Researcher: The target is a hemerythrin-like domain-containing protein from Rhodocyclales.
Target sequence: MEIVRPGLITGNKVIDQQHQDILTLAREAMSHFDESRGGNSSEFHTLLNNLATLAARHFHTEEALLRRNGCPTLEAHQKEHAAFSERILDLLMKAMAGNLDRSGLLGVMEDWTTHHLLVSDAACSPYLQERKHSDSTHTG
Starting binder sequence: MTPKERLEQAFEDRALALRVMIGRLQRRLAAGEDPEVMRAAIRAFRRGQAQNVRDFRRELRALQ
The structures and the binding changes discussed here are all computed, the latter from how a structure prediction model rates each variant's interface; none of it is measured.
First round: would the paired mutations A10->G and R14->F, both in the binder's helix 1, help or hurt the interaction with the target?

Modeller: Hurt, according to the prediction, so the starting design remains the incumbent. In that design, A10 is only marginally in contact with the target's R57, and R14 only marginally with the target's T53. G10 loses its contact, while F14 gains real ones, lying against T53 and R57. So extra contact at position 14 doesn't rescue the pair. Glycine tends to loosen helices, which may contribute, but the two mutations aren't separated here.

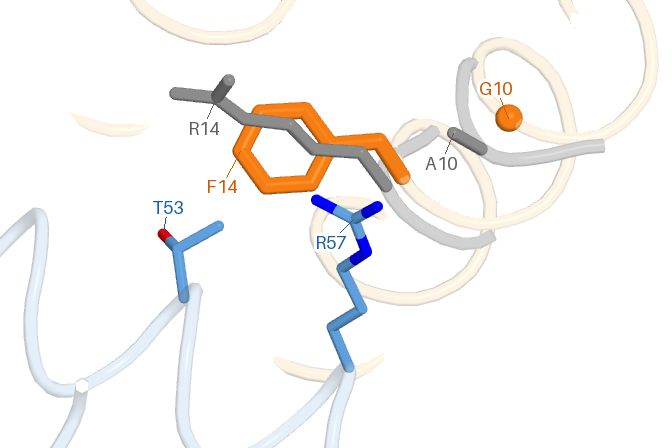
Close-up of R14->F and A10->G, with the old side chains gray, the new ones orange and the target's T53 and R57 blue. In every panel, a dashed line is a polar contact in that particular model; a bond that most other predictions lack is treated as absent in the text.

Researcher: Next, D13 in helix 1. Would the binder bind better or worse after D13->L?

Modeller: Worse, by the model's estimate, and the incumbent stays. D13 rests against the target's R57. L13 still reaches R57 and adds the target's H60, so the count of neighbours goes up while predicted binding goes down. A likely reason is charge: aspartate is negative and suits a positive arginine, whereas leucine offers it only a greasy surface.

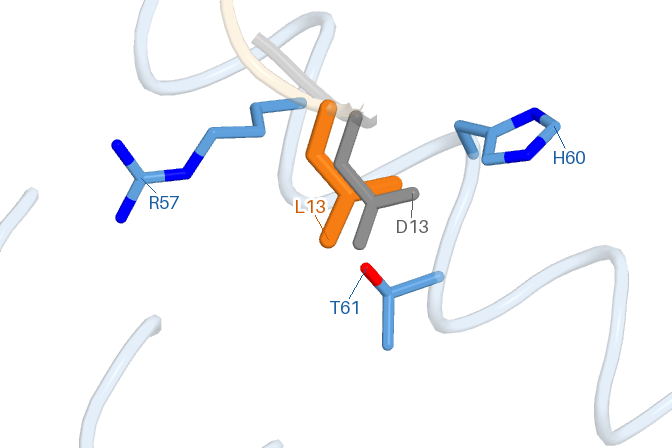
Close-up of D13->L beside the target's R57, H60 and T61.

Researcher: We have to decide which designs to keep, so should the L25->W variant bind the target worse than the incumbent? L25 is further along helix 1.

Modeller: Yes, far worse is the expectation, and the incumbent is kept. L25 sits against the target's L89, one hydrophobic side chain on another. With W25, the model can't settle on a dependable placement for the binder, so there are no new contacts to interpret. Tryptophan is much bulkier than leucine, and I'd infer that the space beside L89 doesn't accommodate it.

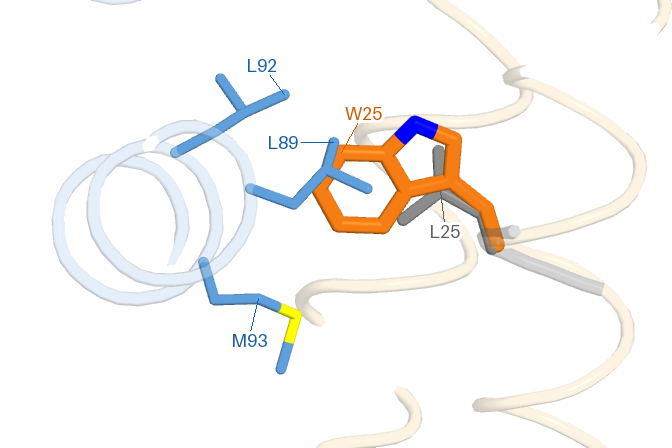
Close-up of L25->W near the target's L89, L92 and M93, with the variant laid onto the earlier design's pose.

Researcher: Now helix 2. Does F45->L help or hurt?

Modeller: It helps, in the prediction, and L45 is carried forward in a new incumbent. The contacts are surprising. F45 touches the target's N49, A52, L89 and L92, and L45 holds none of them steadily. Instead, the whole binder shifts. D13 now forms a salt bridge with the target's R57, L16 adds A56, and M21 adds L92. In exchange, A17 gives up A56 and R57, and L18 gives up T53. My inference is that the smaller side chain lets helix 1 settle differently, so the gain would come from elsewhere in the interface.

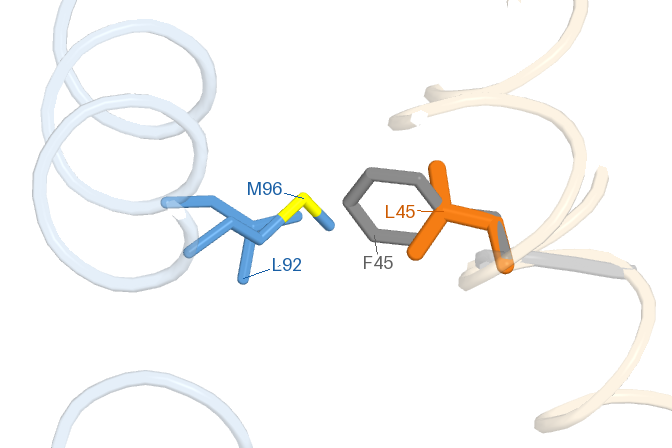
Close-up of F45->L near the target's L92 and M96, with the old binder laid onto the new pose.

Researcher: What happens to binding of the target when the binder carries M21->V in helix 1 together with L45->I in helix 2?

Modeller: Binding probably deteriorates, and by a lot, so the incumbent stands. M21 reaches the target's A52, L89 and L92, while L45 has no steady partner. In the double variant, neither new side chain can be placed with confidence. Valine is shorter than methionine and may not span those three residues, but the isoleucine came along too, so the blame can't be assigned.

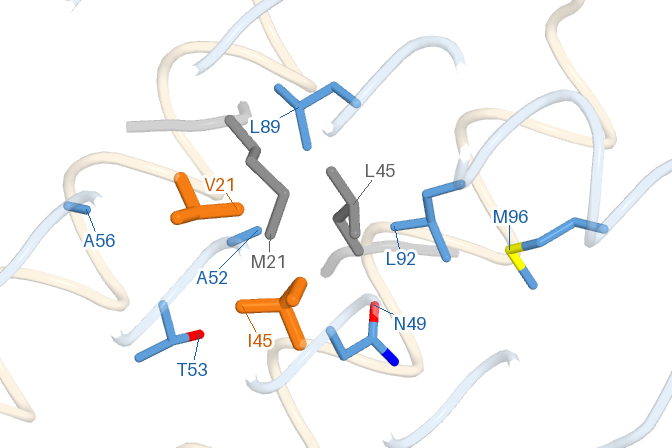
Close-up of M21->V and L45->I, with the target's N49, A52, T53, A56, L89, L92 and M96.

Researcher: Quick question: do R24->N in helix 1 and A41->V in helix 2, taken together, make the binder bind the target better?

Modeller: No, it is predicted to bind far worse, and the incumbent is unchanged. R24 does a lot of work: it lies along the target's A82, S85, E86 and L89 and forms a salt bridge with E86. A41 touches the target's M93 and M96. Once both are changed, the predicted pose is unreliable. Asparagine is shorter and uncharged, so it can't replace the salt bridge, though this round doesn't show how much A41->V adds to the damage.

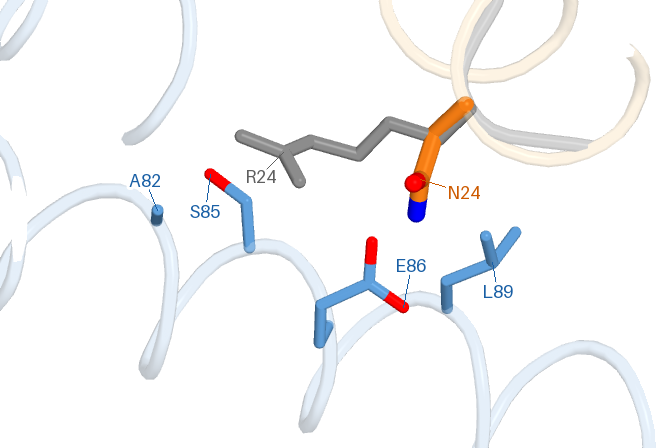
Close-up of R24->N near the target's A82, S85, E86 and L89, with the variant laid onto the earlier design's pose.

Researcher: Take position 24 by itself, then. Would the binder bind better or worse after R24->V?

Modeller: Much worse, apparently, if the model is right; the incumbent still holds. This time the pose is readable. V24 keeps its contact with the target's L89 but loses A82, S85 and E86, and the salt bridge goes with them. Valine can supply the greasy part of arginine's role but not the charge, which is the probable reason for the drop.

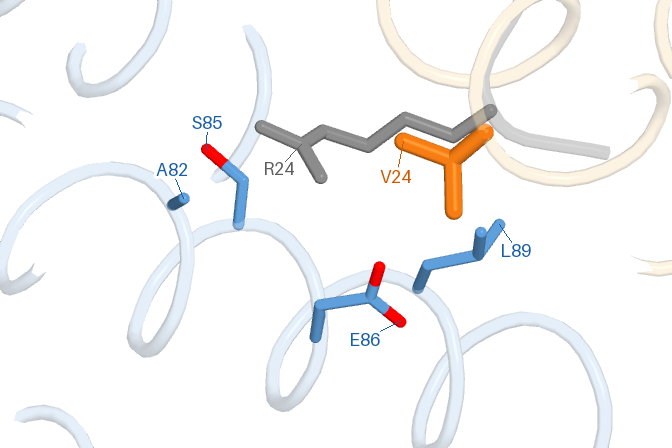
Close-up of R24->V with the target's A82, S85, E86 and L89.

Researcher: Back to position 25. Does L25->H help or hurt?

Modeller: It hurts badly, as modelled, and the incumbent keeps its leucine. L25 again has the target's L89 as its partner, and H25 leaves the model without a trustworthy pose. Histidine is more polar than leucine, a poor match for a hydrophobic neighbour like L89. That is an inference, since there are no reliable new contacts to check it against.

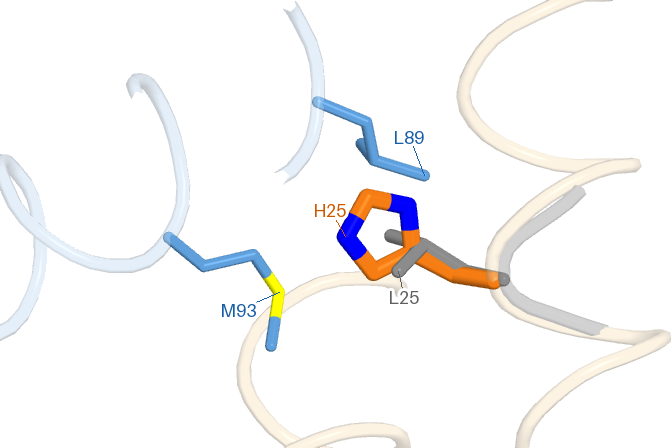
Close-up of L25->H near the target's L89 and M93, with the variant laid onto the earlier design's pose.

Researcher: L16 is in helix 1, against the target's A56 and H60. Would L16->M help or hurt the interaction with the target?

Modeller: Hurt, and severely, in the model's view. The incumbent stays. M16 keeps H60 and picks up the target's R57, but it lets go of A56. One contact swapped for another looks like a small change next to such a large predicted loss, so the contacts explain it only in part. Methionine's more flexible chain may hold its place less firmly than leucine's.

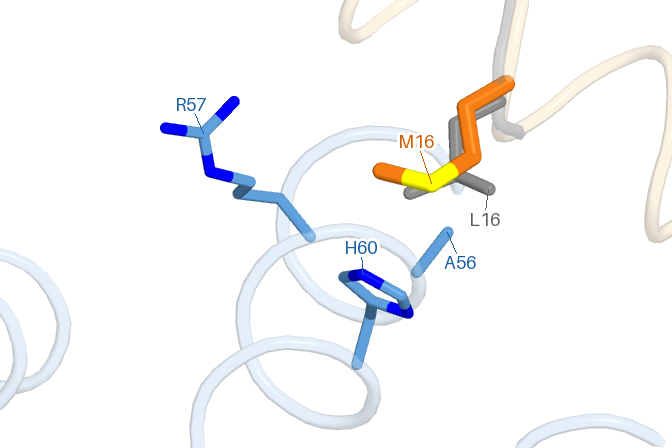
Close-up of L16->M with the target's A56, R57 and H60.

Researcher: Same position, different side chain. Should the L16->F variant bind the target worse than the incumbent, or is it one to keep?

Modeller: One to keep: it should bind better, and it becomes the new incumbent. F16 holds on to both of leucine's partners, the target's A56 and H60, and adds R57. Nearby, A17 gains the target's T53. Phenylalanine is large and aromatic, and a flat ring can sit well against both histidine and arginine, which plausibly accounts for the gain.

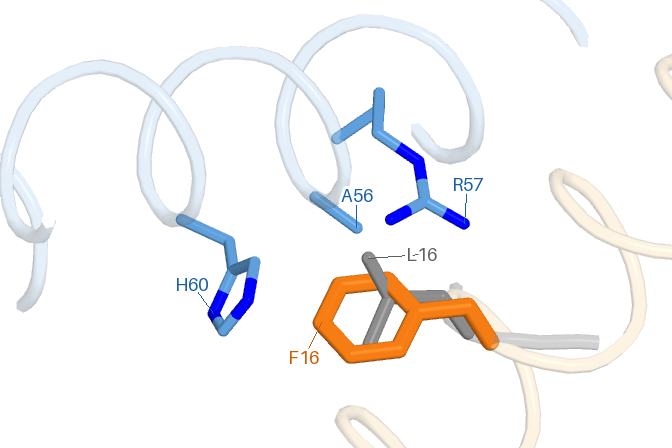
Close-up of L16->F with the target's A56, R57 and H60.

Researcher: Quick question: does R24->A make the binder bind the target better?

Modeller: No, the prediction is far worse binding, and the incumbent remains. R24 is touching the target's A82, S85 and L89 and is paired with E86 through a salt bridge. Alanine is a small stub with no charge, and with it the model loses its confident placement of the binder. The simplest inference is that nothing is left at position 24 to answer the target's glutamate.

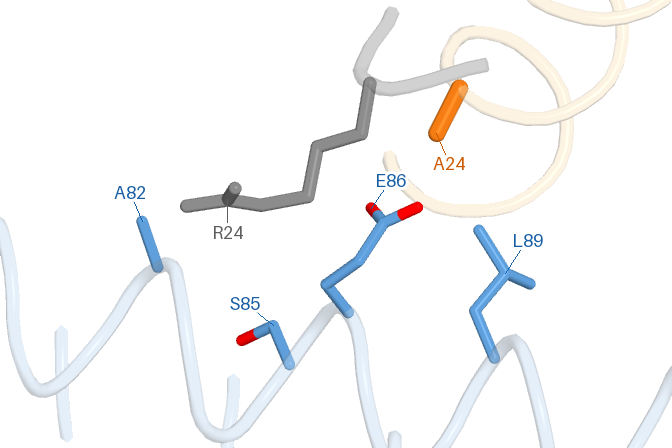
Close-up of R24->A with the target's A82, S85, E86 and L89.

Researcher: What happens to binding of the target when R28->L, one turn further along helix 1, is combined with A44->S in helix 2?

Modeller: Binding probably deteriorates sharply, so neither mutation is carried forward. R28 makes salt bridges with two acidic target residues, E86 and D90, and A44 rests on the target's M96. The variant gives no dependable pose. Leucine can't pair with either acid, which is a reasonable suspicion for the loss, but A44->S changed at the same time and its share is unknown.

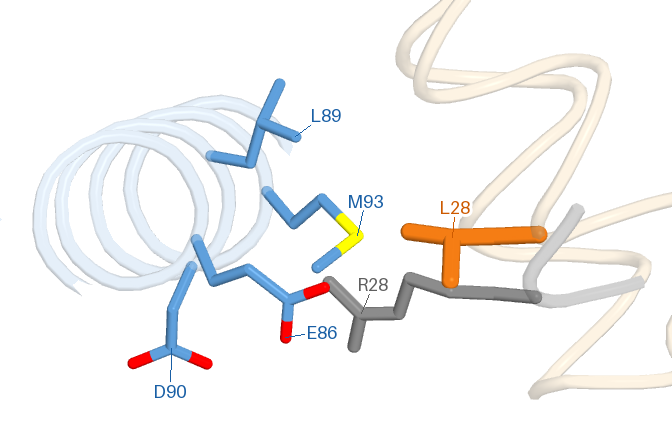
Close-up of R28->L with the target's E86, L89, D90 and M93.

Researcher: For the next keep-or-drop decision, the variant has R24->Q in helix 1 and L45->I in helix 2. Should it bind the target worse than the incumbent?

Modeller: Yes, far worse by prediction, and it is dropped. In the incumbent, R24 has its salt bridge with the target's E86 plus contacts to A82, S85 and L89, while L45 now touches the target's M96. Neither Q24 nor I45 ends up in a position the model trusts. Glutamine is polar and fairly long but carries no charge, so it can't restore the salt bridge. The isoleucine may matter as well.

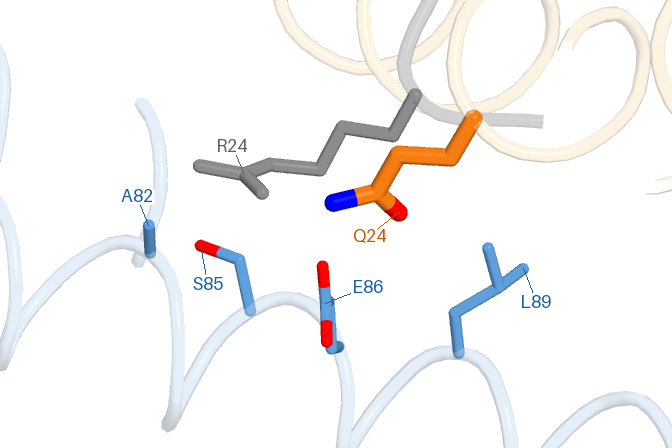
Close-up of R24->Q with the target's A82, S85, E86 and L89.

Researcher: Here are two positions away from the contacts: L7 in helix 1 and Q49 in helix 2. Would L7->N with Q49->E help or hurt the interaction with the target?

Modeller: Hurt, the model suggests, and the incumbent stays. Neither residue has a steady target contact before the change or after it, so the contacts don't explain the result. One possibility is that L7 supports the binder's own fold, where a polar asparagine would be a poor substitute for a hydrophobic leucine. That remains a guess.

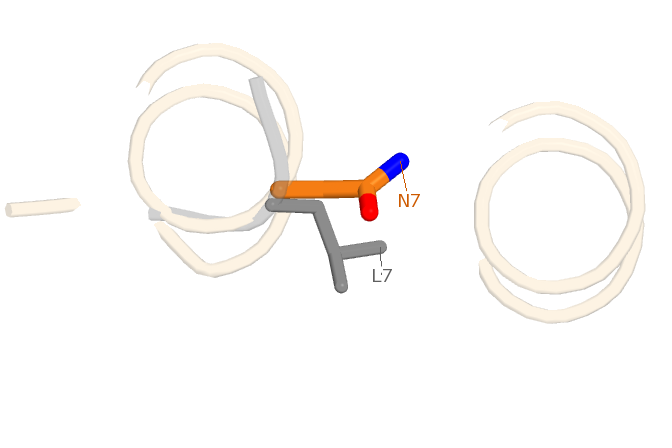
Close-up of L7->N, with no target residue near enough to be drawn.

Researcher: Does the pair E12->A in helix 1 and M38->G in helix 2 help or hurt?

Modeller: It hurts a great deal in the prediction, and the incumbent is kept. E12 only grazes the target's R57, and A12 has no steady contact. M38 sits on the target's M93, and G38 hardly reaches it. The rest of the interface rearranges: A17 gains the target's A56 and R57, and M21 gains A56, but D13 loses its salt bridge with R57 and F16 loses both A56 and R57. Glycine has no side chain to cover M93, a likely part of the problem, though the two mutations can't be told apart.

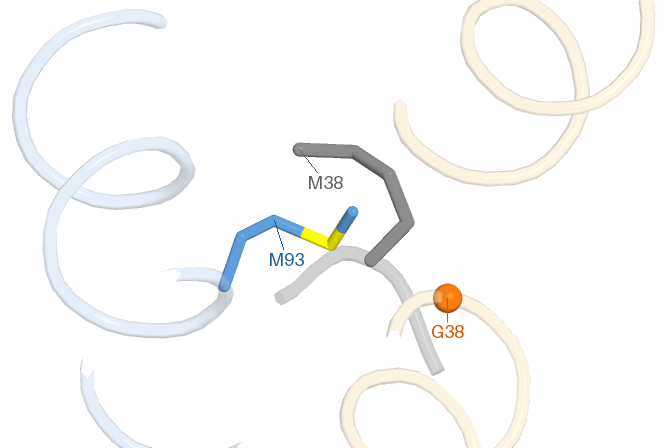
Close-up of M38->G near the target's M93, with the old binder laid onto the new pose.

Researcher: Now a pair that revisits position 45: A17->M in helix 1 and L45->F in helix 2. Would the binder bind better or worse after both?

Modeller: Better, according to the model, and the pair forms the new incumbent. A17 touches only the target's T53; M17 covers A52, T53 and A56. L45 touches only M96; F45 reaches L89, L92 and M96. Around them, M21 gains the target's I88 but gives up A52, R28 gains L89, and A44 loses M96. Both new side chains are larger and hydrophobic, so better coverage of greasy target surface is a fair inference. Which one contributes more is unresolved.

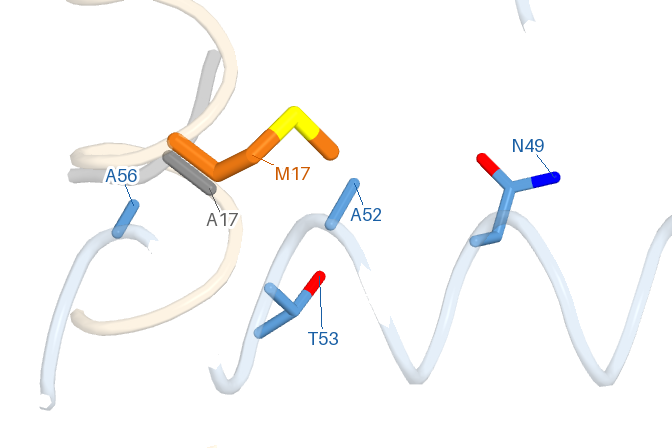
Close-up of A17->M with the target's N49, A52, T53 and A56.

Researcher: What happens to binding of the target when the binder carries L25->F?

Modeller: Binding probably deteriorates, by a large margin, and the incumbent stays. L25 now touches both L89 and M93 on the target. F25 is hydrophobic too, yet the model finds no placement it can stand behind. Greasiness alone is evidently not enough here in the predictions; the aromatic ring's size is the likelier obstacle.

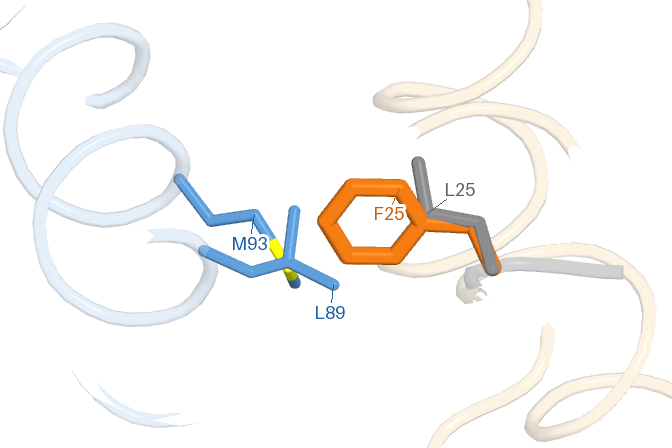
Close-up of L25->F near the target's L89 and M93, with the variant laid onto the earlier design's pose.

Researcher: Quick question: does A44->L in helix 2 make the binder bind the target better?

Modeller: No, it is expected to bind far worse, so A44 stays in the incumbent. A44 has only a glancing contact with the target's M96, which might suggest room for something larger. With L44, however, the predicted pose falls apart. Leucine is considerably bulkier than alanine, and crowding is the natural inference.

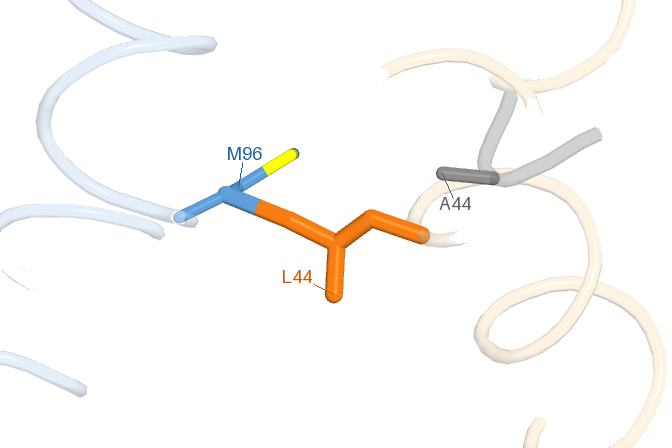
Close-up of A44->L with the target's M96.

Researcher: And R28->K, which keeps the positive charge in helix 1: would it help or hurt the interaction with the target?

Modeller: Neither, really: predicted binding is about level, and the incumbent keeps R28. Arginine makes salt bridges with the target's E86 and D90 and lies against L89. K28 keeps E86 and L89 but loses D90. Close by, R24 gains a hydrogen bond to the backbone of the target's A82 while losing its packing there. Keeping the positive charge probably explains why so little changes.

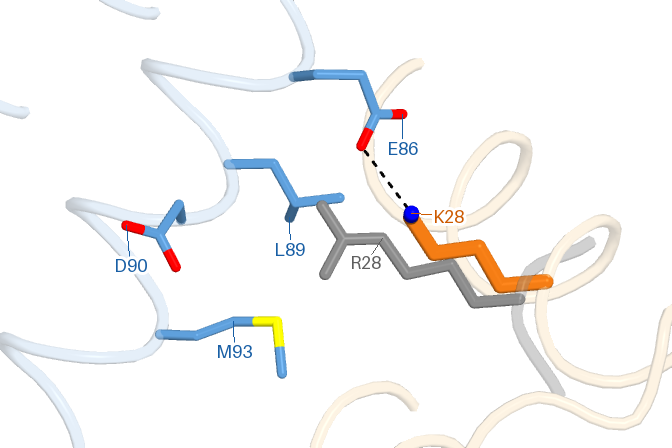
Close-up of R28->K with the target's E86, L89, D90 and M93.

Researcher: Which design is the best overall, and how does it differ from the start?

Modeller: The incumbent from the A17->M and L45->F round, predicted to bind far better than the starting design. It differs at just two positions, F16 and M17, because position 45 went from phenylalanine to leucine and back.
Final binder sequence: MTPKERLEQAFEDRAFMLRVMIGRLQRRLAAGEDPEVMRAAIRAFRRGQAQNVRDFRRELRALQ

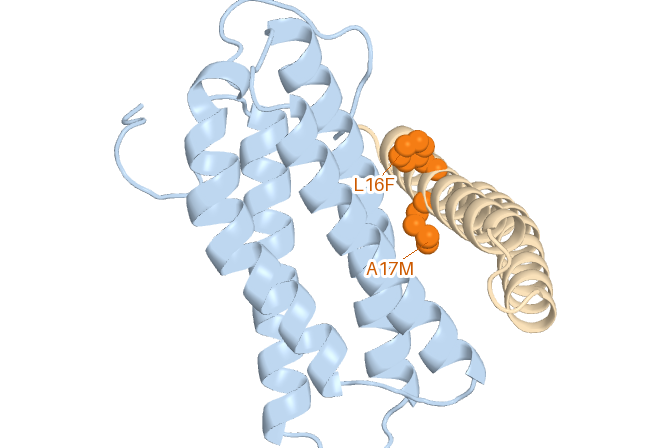
The whole final complex, with the target pale blue, the binder pale orange and the side chains that differ from the start shown as orange spheres.

Researcher: So what does this target want from a binder?

Modeller: The predictions favor a helix 1 that carries most of the interface, with charge at its edges and hydrophobic side chains between. At position 24, keep arginine for the target's E86: valine and alanine each fail alone, and asparagine and glutamine fail in pairs. At 28, a positive charge facing E86 and D90 looks sufficient, since lysine does about as well as arginine. At 13, aspartate suits the target's R57 better than leucine does.

Position 16 favors phenylalanine against A56, R57 and H60, with leucine second and methionine well behind. Position 25 wants leucine against L89 and M93; avoid tryptophan, phenylalanine and histidine there. M17 looks useful over A52, T53 and A56, but it was only tried together with F45.

Position 45 depends on its surroundings: leucine was favored in the starting design, phenylalanine later alongside M17, and isoleucine appeared only in losing pairs. Keep position 44 small, as leucine there is predicted to be very costly. Keeping M21 and M38 is the cautious choice, since their replacements were tested only in pairs. Finally, a new contact isn't automatically a gain: L13 and M16 each picked up a target neighbour and were still predicted to bind worse.